The target is the FAD assembly factor SdhE from Rhodobacterales: MKELGPKGEPRETKLRRLKLRSMRRGIKEMDLILGGFATHGLDQLSDAELAVYDEMLSESDHDMYQWASGQAAAPERFAPLIARAVEGSKLF

The starting binder is a nanobody of 117 residues: EVQLVESGGGLVQPGRSLTLSCAASGSTRSFVAMGWYRQAPGKQRELVAKIIFINTKYADSVKGRFTISRDNAKNSIYLQMNSLRPEDTALYYCARRDLSEDRKIYWGQGTQVTVSS

Predicted starting complex, target first:
């Protein structure tokens, strides 16, 4: 669920909120990917990228796993962030 | 429990090609990543190439010459090595990490690649 609009939210507060949302997913695979990324790489996103990431976290975990694993094509606006999340999760 | 079997190493002349293979067997779990590392005499083990789902990454020294690929049906990865140089001489290891709570990295025994005239 969307918690706060991007317009009024300070970056540090947004990062804390997005880290929490990233670490509490509905399937283990997305917990590991997004939680790892939140730990290791989320701080490196620009404000514009964070806004897109915020939007992406409202998508279903099933869809995001299909995008991350390559079983389905990610929407163009999310594809760069999916790739960054997989690499930045430090799973390997 | 997971076993990794590398093959395809050998002695080749500079400029030639080799293909390494790594097959995973044994107890299987959710799979996220496999890759190739190498260790030359007197050097630390270094990443050569890895594939996490569909995302690939290469060491700068091999970009444009080496290609990693995956065959999920065979639980295998491959390393196509073109334009081999003497500095590519090393013991090449396959590595695997499953998307699981134990987070262990499984390693193969290694396959030797020697590039010499």
């Amino acid at each position: 669920m969307k918690e706060l609009g991007p317009k009024g939210e300070p970056r540090e507060t947004k990062l804390r909120r997005l880290k929490l949302r990233s670490m509490r997913r509905g399937i283990k695979e997305m917990d590991l990917i997004l939680g790892g990324f939140a730990t290791h790489g989320l701080d490196q996103l620009s404000d514009a990228e964070l806004a897109v990431y915020d939007e992406m976290l409202s998508e279903s975990d099933h869809d995001m796993y299909q995008w991350a694993s390559g079983q389905a094509a990610a929407p163009e606006r999310f594809a760069p962030l999916i790739a960054r999340a997989v690499e930045g999760s430090k799973l390997f | 429990e997971v076993q990794l079997v590398e093959s395809g190493g050998g002695l080749v002349q500079p400029g030639r090609s080799l293909t390494l293979s790594c097959a995973a067997s044994g107890s299987t779990r959710s799979f996220v990543a496999m890759g190739w590392y190498r260790q030359a005499p007197g050097k630390q083990r270094e990443l050569v190439a890895k594939i996490i789902f569909i995302n690939t990454k290469y060491a700068d020294s091999v970009k444009g010459r080496f290609t990693i690929s995956r065959d999920n049906a065979k639980n295998s990865i491959y390393l196509q090595m073109n334009s081999l140089r003497p500095e590519d001489t090393a013991l090449y290891y396959c590595a695997r990490r499953d998307l699981s709570e134990d987070r262990k990295i499984y390693w193969g025994q290694g396959t030797q690649v020697t590039v010499s005239s």

The site combines helical surface on SdhE with loop residues, including L91 and F92 at the end of the chain shown. The nanobody's CDR2 lies against target I33, Y65, A68, S69, A83, V86 and E87, its CDR3 reaches target E29, L32 and L91, and all three CDRs touch target F92. Numbering runs sequentially along each chain and follows no antibody scheme. All structures and binding changes here are computed predictions, unconfirmed by measurement.

What's the likely effect of I54Y on the starting nanobody? Likely a loss in binding. In CDR2, I54 rests against target G70, whereas the tyrosine mutant cannot be placed on the target with confidence. The larger ring may fit poorly so close to the target's backbone, though no reliable structure shows this. The starting design is kept.

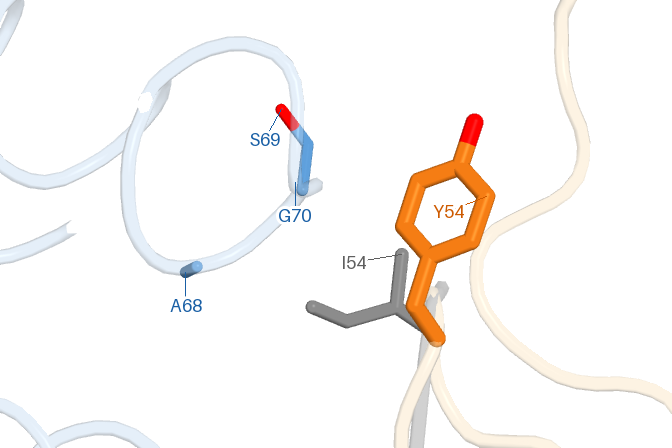
I54Y near target A68, S69 and G70, with the old side chain in gray, the new one in orange and target residues in blue. Throughout, dashed lines are the polar contacts of just the one model drawn; only those that persist from model to model count as bonds in the text.

If we introduce S30D/I52L, should we expect the binder to improve? Yes, improvement is expected. In CDR1, S30 has no steady partner, but D30 hydrogen-bonds to target Y65 and Q71. In CDR2, L52 touches target V86 and F92 just as isoleucine does, while binder I54 loses touch with target G70. The gain could come from the new polar contacts, a better fit of leucine, or both. This mutant becomes the best design so far.

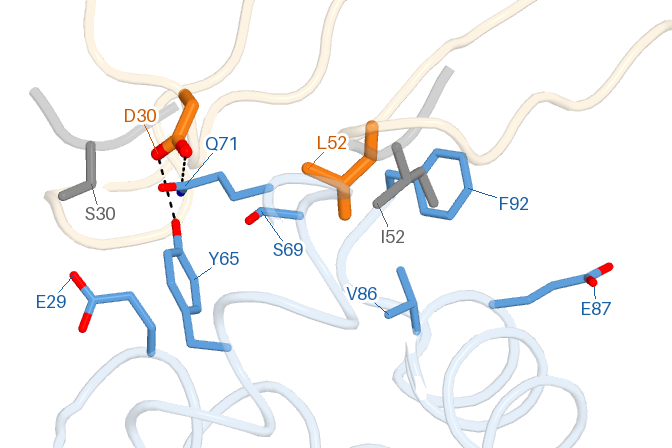
S30D/I52L with target Y65, Q71, V86 and F92.

How does A33W/F53H fare against the target compared with the best design so far? It is predicted to fare far worse. Binder A33, in CDR1, sits against target F92, and binder F53, in CDR2, covers target Y65, A68 and S69. The mutant has no reliable binding position. Tryptophan may crowd a tight space and histidine may weaken a nonpolar contact, but this pair cannot separate the two. Neither is kept.

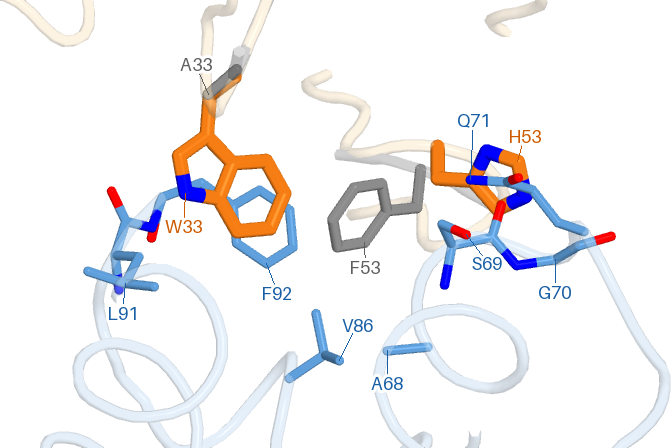
A33W/F53H laid onto the earlier design's pose, near target A68, S69, V86 and F92.

Is N55Y affinity-enhancing, affinity-reducing or affinity-neutral? Affinity-enhancing, by prediction. In CDR2, N55 hydrogen-bonds to the backbone of target A83 and touches V86. Tyrosine gives up that bond but lies along target A83, V86 and E87, and binder K57 gains a hydrogen bond to the E87 backbone. A broad ring covering the helix seems to be worth more than the small amide's bond. N55Y is carried forward with S30D/I52L.

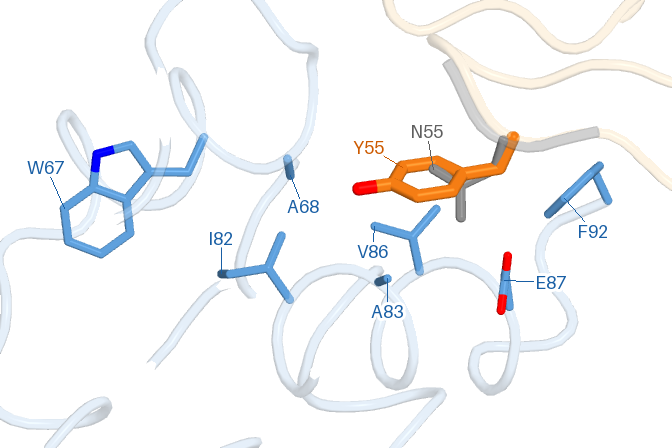
N55Y beside target A83, V86 and E87.

Does F31I push the binder's affinity up or down? Down, and the predicted drop is large. In CDR1, F31 spans target E29, L32, I33 and L91, a mostly hydrophobic patch, of which isoleucine reaches only E29. Binder D30 also loses its hydrogen bonds and Y55 its contact with target E87, although binder I54 returns to target G70. Isoleucine is hydrophobic too, so the patch probably needs the reach and flat shape of the ring. F31 stays.

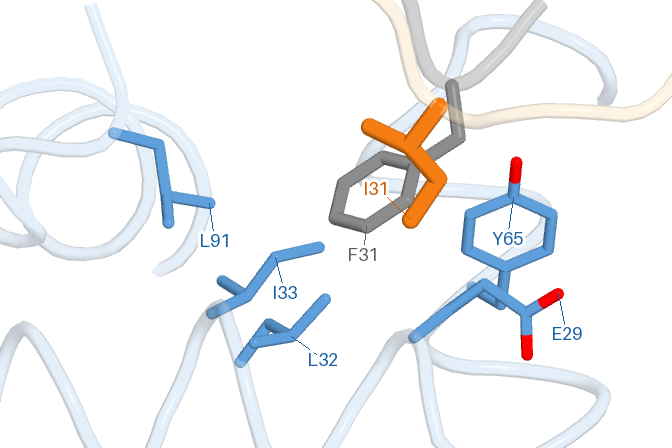
F31I with target E29, L32, I33 and L91.

Would L52I/R97Y be worth keeping for binding purposes? No, predicted binding declines. Back at isoleucine, binder position 52 keeps target V86 but trades F92 for L91. In CDR3, R97 only grazes target L91, while tyrosine presses against L91 and F92. However, the nanobody shifts. Its gains include a salt bridge from binder R29 to target E29, but binder F31 leaves E29 and D30 loses its hydrogen bonds. The new packing may come at the expense of the overall fit, and both mutations are dropped.

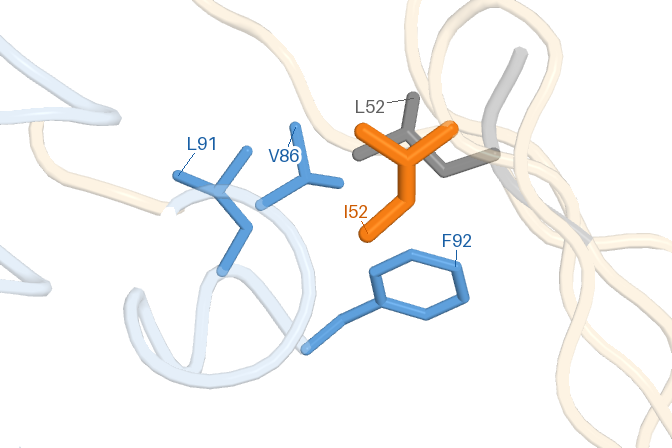
L52I beside target V86, L91 and F92.

What's the likely effect of F53S/K57W? Likely a large loss in binding. In CDR2, F53 lies across target I33, Y65, A68, S69 and V86. Serine hydrogen-bonds to the target backbone at A68, S69 and G70 but packs only against S69. Tryptophan at binder position 57 merely brushes target E87, giving up lysine's backbone bond there and its contact with F92. The nanobody shifts, with F31 moving from target L32 toward the vacated patch and D30 losing its hydrogen bonds. The new polar bonds apparently cannot repay these losses, and the pair is discarded.

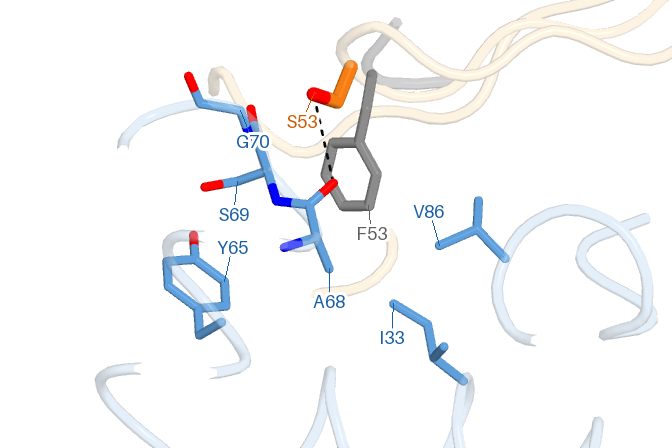
F53S with target Y65, A68, S69 and G70.

If we introduce K50A/S100L, should we expect the binder to improve? Yes, we should expect a gain. In CDR2, K50 lies against target F92 and hydrogen-bonds to its backbone, while alanine hardly reaches it. In CDR3, S100 only skims target K28 and L32, while leucine settles against K28 and E29. Those charged residues have nonpolar stems, which plausibly suit leucine, though either mutation could be responsible for the gain. Both join the best design so far.

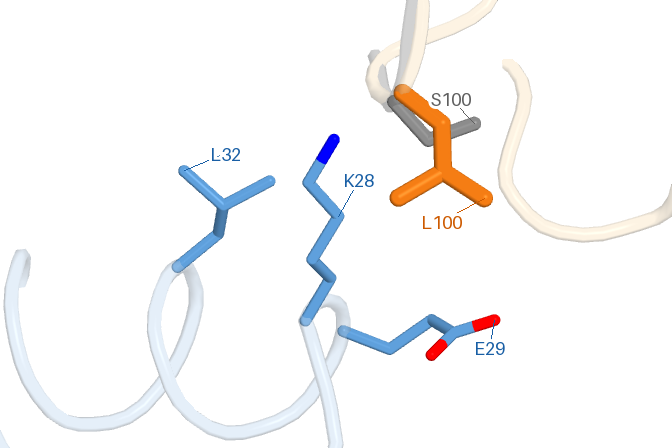
S100L beside target K28, E29 and L32.

How does F53Q/K57W fare compared with the best design so far? It fares far worse in the prediction. Glutamine hydrogen-bonds to target Y65 and touches S69, but lacks the phenyl ring's contacts with A68 and V86. Binder K57 bonds to the backbone of target E87 and F92, whereas tryptophan finds no lasting partner. The hydrogen bonds of binder D30 go too. Added contacts from binder A33, A50 and I54 do not appear to compensate, so neither mutation is kept.

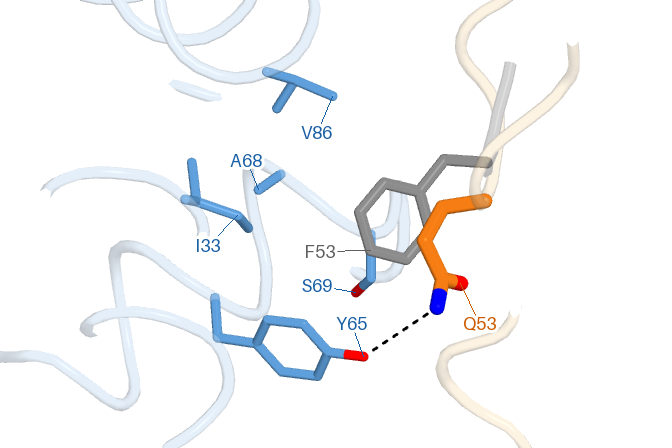
F53Q with target Y65, A68, S69 and V86.

Should F53N be classed as affinity-enhancing, affinity-reducing or affinity-neutral? It is predicted to be strongly affinity-reducing. Of target Y65, A68, S69 and V86, asparagine holds only S69. Binder Y55 and K57 lose their contacts with target E87, while Y55 picks up target A68. Because this mutation comes alone, it shows that changing binder position 53 is enough for a large predicted loss, probably because a small polar amide leaves the patch poorly covered. F53 stays.

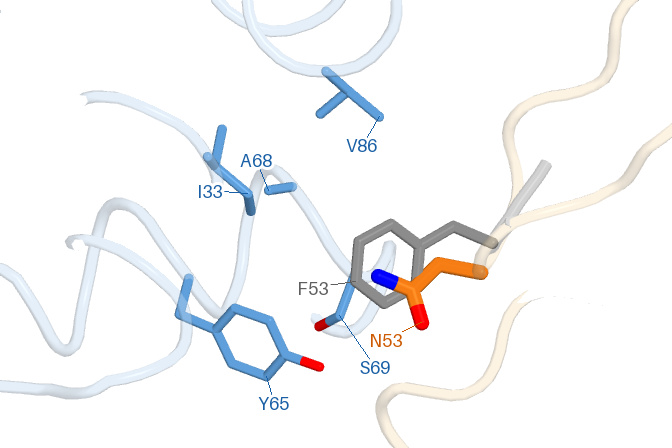
F53N with target I33, Y65, A68, S69 and V86.

Does F53N/K57Q push affinity up or down? The computed affinity goes sharply down. The mutations remove the ring that covers target Y65 and its neighbours, along with the lysine that bonds to the backbone of target E87 and F92, and no trustworthy complex emerges. F53N is already very costly alone, so this says little about glutamine at position 57. The best design so far is unchanged.

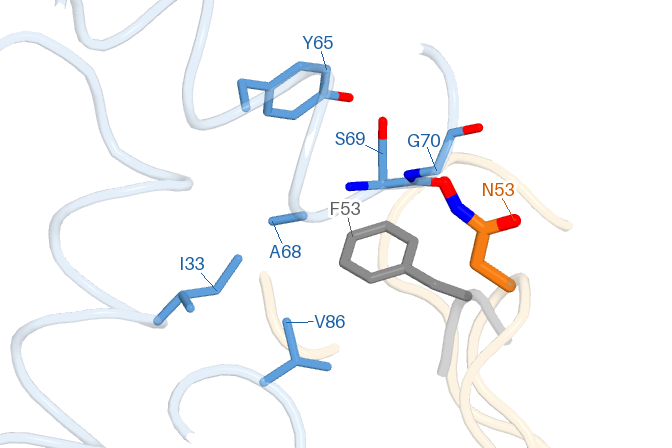
F53N near target Y65, A68, S69 and G70.

Would Y55I be worth keeping for binding purposes? No, predicted binding falls steeply. Isoleucine touches target A83, V86 and E87, as tyrosine does, and even adds F92. Elsewhere, binder A50 gains contact with target F92 and K57 loses its bond to the target E87 backbone. These contacts do not readily explain so large a loss. Since tyrosine outperforms both asparagine and isoleucine, its broad face may cover the helix better or help to position K57. Y55 is retained.

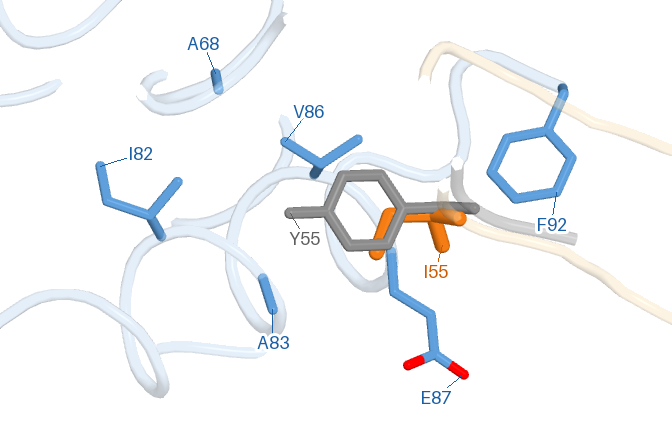
Y55I beside target A83, V86, E87 and F92.

What's the likely effect of F31P/F53M? Likely a severe loss in binding. The binder gives up the ring on the target's L32, I33 and L91 patch and the ring on its Y65, A68 and V86 patch, and the mutant's placement is uncertain. Proline may distort CDR1, and flexible methionine may be a poor substitute for a rigid ring, but their shares are unknown. Neither is carried forward.

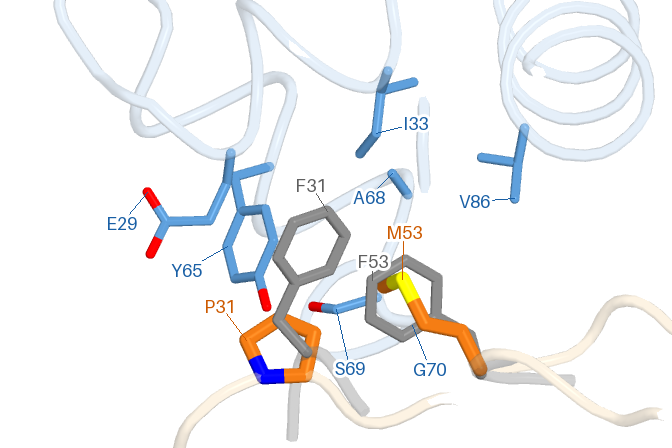
F31P/F53M laid onto the earlier design's pose, near target E29, I33, Y65 and V86.

If we introduce F53H alone, should we expect the binder to improve? No, expect a large decline. Histidine hydrogen-bonds to target Y65 and touches S69, but loses phenylalanine's packing against Y65, A68 and V86. Binder D30 also loses its bond to target Q71, while binder A50 gains contact with target F92. Being a ring is apparently not enough here, as histidine is smaller and more polar than phenylalanine. F53 is kept.

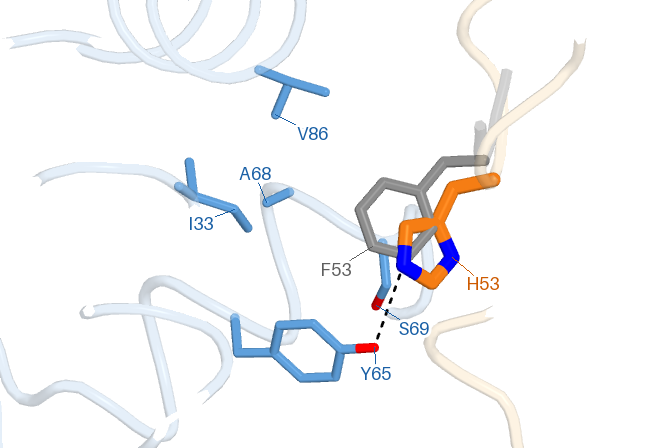
F53H with target Y65, A68, S69 and V86.

How does F31L/L52Y fare compared with the best design so far? It is predicted to fare much worse. Binder F31 and L52 both touch target L91, with F31 also covering target E29, L32 and I33, and L52 reaching target F92. The mutant yields no dependable arrangement to compare. Leucine may underfill the space at 31, as isoleucine seems to, while tyrosine may overfill the space at 52. The pair is set aside.

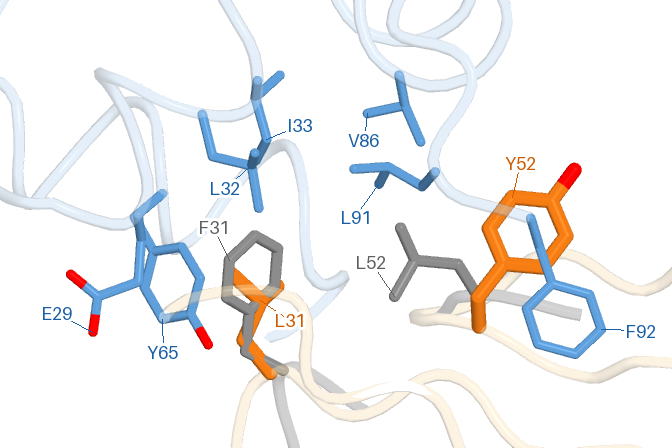
F31L/L52Y near target E29, L32, I33, L91 and F92.

Is A33S/A50G affinity-enhancing, affinity-reducing or affinity-neutral? Affinity-reducing, as modelled. Before and after, binder position 33 only grazes target L91 and F92, and position 50 only grazes F92, so the direct contacts do not explain the loss. Elsewhere, binder K57 loses its bond to the target E87 backbone. A polar serine and a flexible glycine may make a looser, less hydrophobic seat for target F92. Both alanines stay.

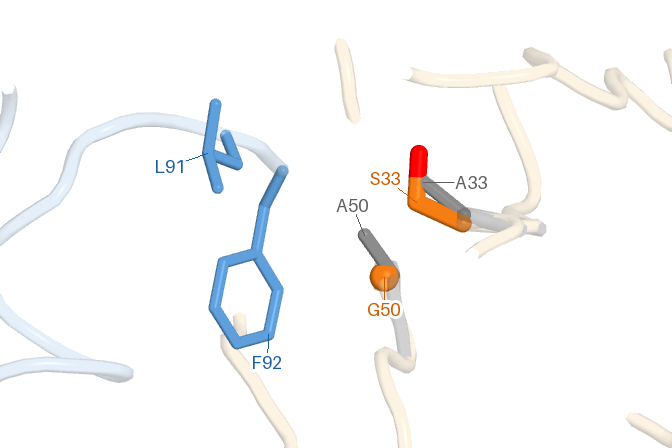
A33S/A50G beside target L91 and F92.

Does D30T/A33V push affinity up or down? Neither direction, according to the prediction. Binder D30 rests against target Y65 and hydrogen-bonds to Y65 and Q71, whereas threonine just brushes Y65. Valine at binder position 33 makes firmer contact with target F92 than alanine does. A loss and a gain might cancel, or both changes might matter little. The pair is not adopted.

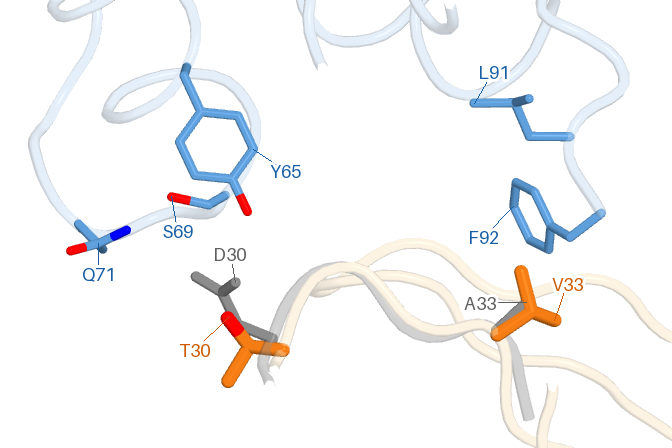
D30T/A33V with target Y65, Q71, L91 and F92.

Would D30T alone be worth keeping for binding purposes? Not especially; predicted binding barely changes. Threonine again gives up the hydrogen bonds to target Y65 and Q71, this time with no valine to compensate. Those bonds therefore seem to contribute little, perhaps because water serves these polar groups about as well, and A33V looks roughly neutral too. This also hints that I52L contributes to the gain from S30D/I52L, although no mutant isolates it. D30 stays.

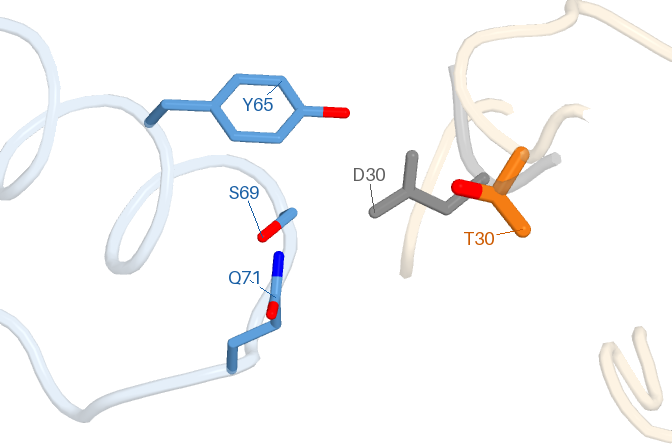
D30T beside target Y65, S69 and Q71.

The best design overall carries S30D/K50A/I52L/N55Y/S100L. It is predicted to bind far better than the start, with a confidently modelled interface, and its sequence is: EVQLVESGGGLVQPGRSLTLSCAASGSTRDFVAMGWYRQAPGKQRELVAAILFIYTKYADSVKGRFTISRDNAKNSIYLQMNSLRPEDTALYYCARRDLLEDRKIYWGQGTQVTVSS

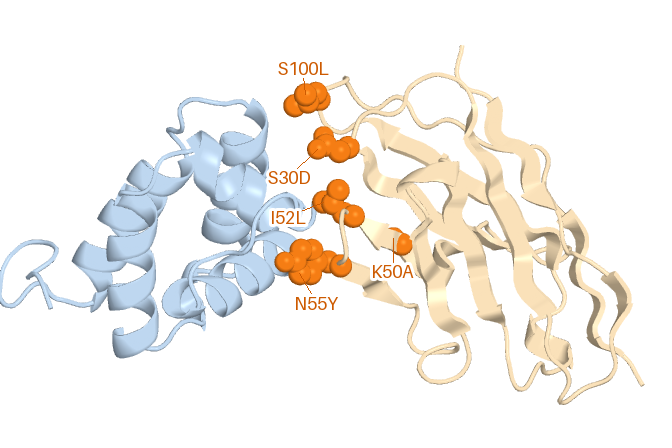
The whole final complex, with the target in pale blue, the binder in pale orange and the side chains that differ from the start as orange spheres.

Against this target, the predictions favor an interface built on three aromatic binder residues: phenylalanine at 31 over target E29, L32, I33 and L91, phenylalanine at 53 over target Y65, A68, S69 and V86, and tyrosine at 55 along target A83, V86 and E87. Replacing any one of them alone brings a large predicted loss in every case tried.

Around this core, they favor leucine at binder position 52 against target L91 and F92, leucine at 100 against target K28 and E29, and small nonpolar residues at 33 and 50. Lysine at binder position 57 suits the backbone of target E87 and F92. These preferences are less certain, because those positions change only in paired mutations. Binder position 30 accepts aspartate or threonine about equally.

The predictions argue against polar side chains at binder position 53, even ones that add hydrogen bonds, and against isoleucine in place of the rings at 31 or 55. They also disfavor tyrosine at 54 and, on the weaker evidence of pairs, bulky rings at 33, 52, 57 and 97. Covering the target's nonpolar patches with well-fitted side chains appears to matter more than adding hydrogen bonds.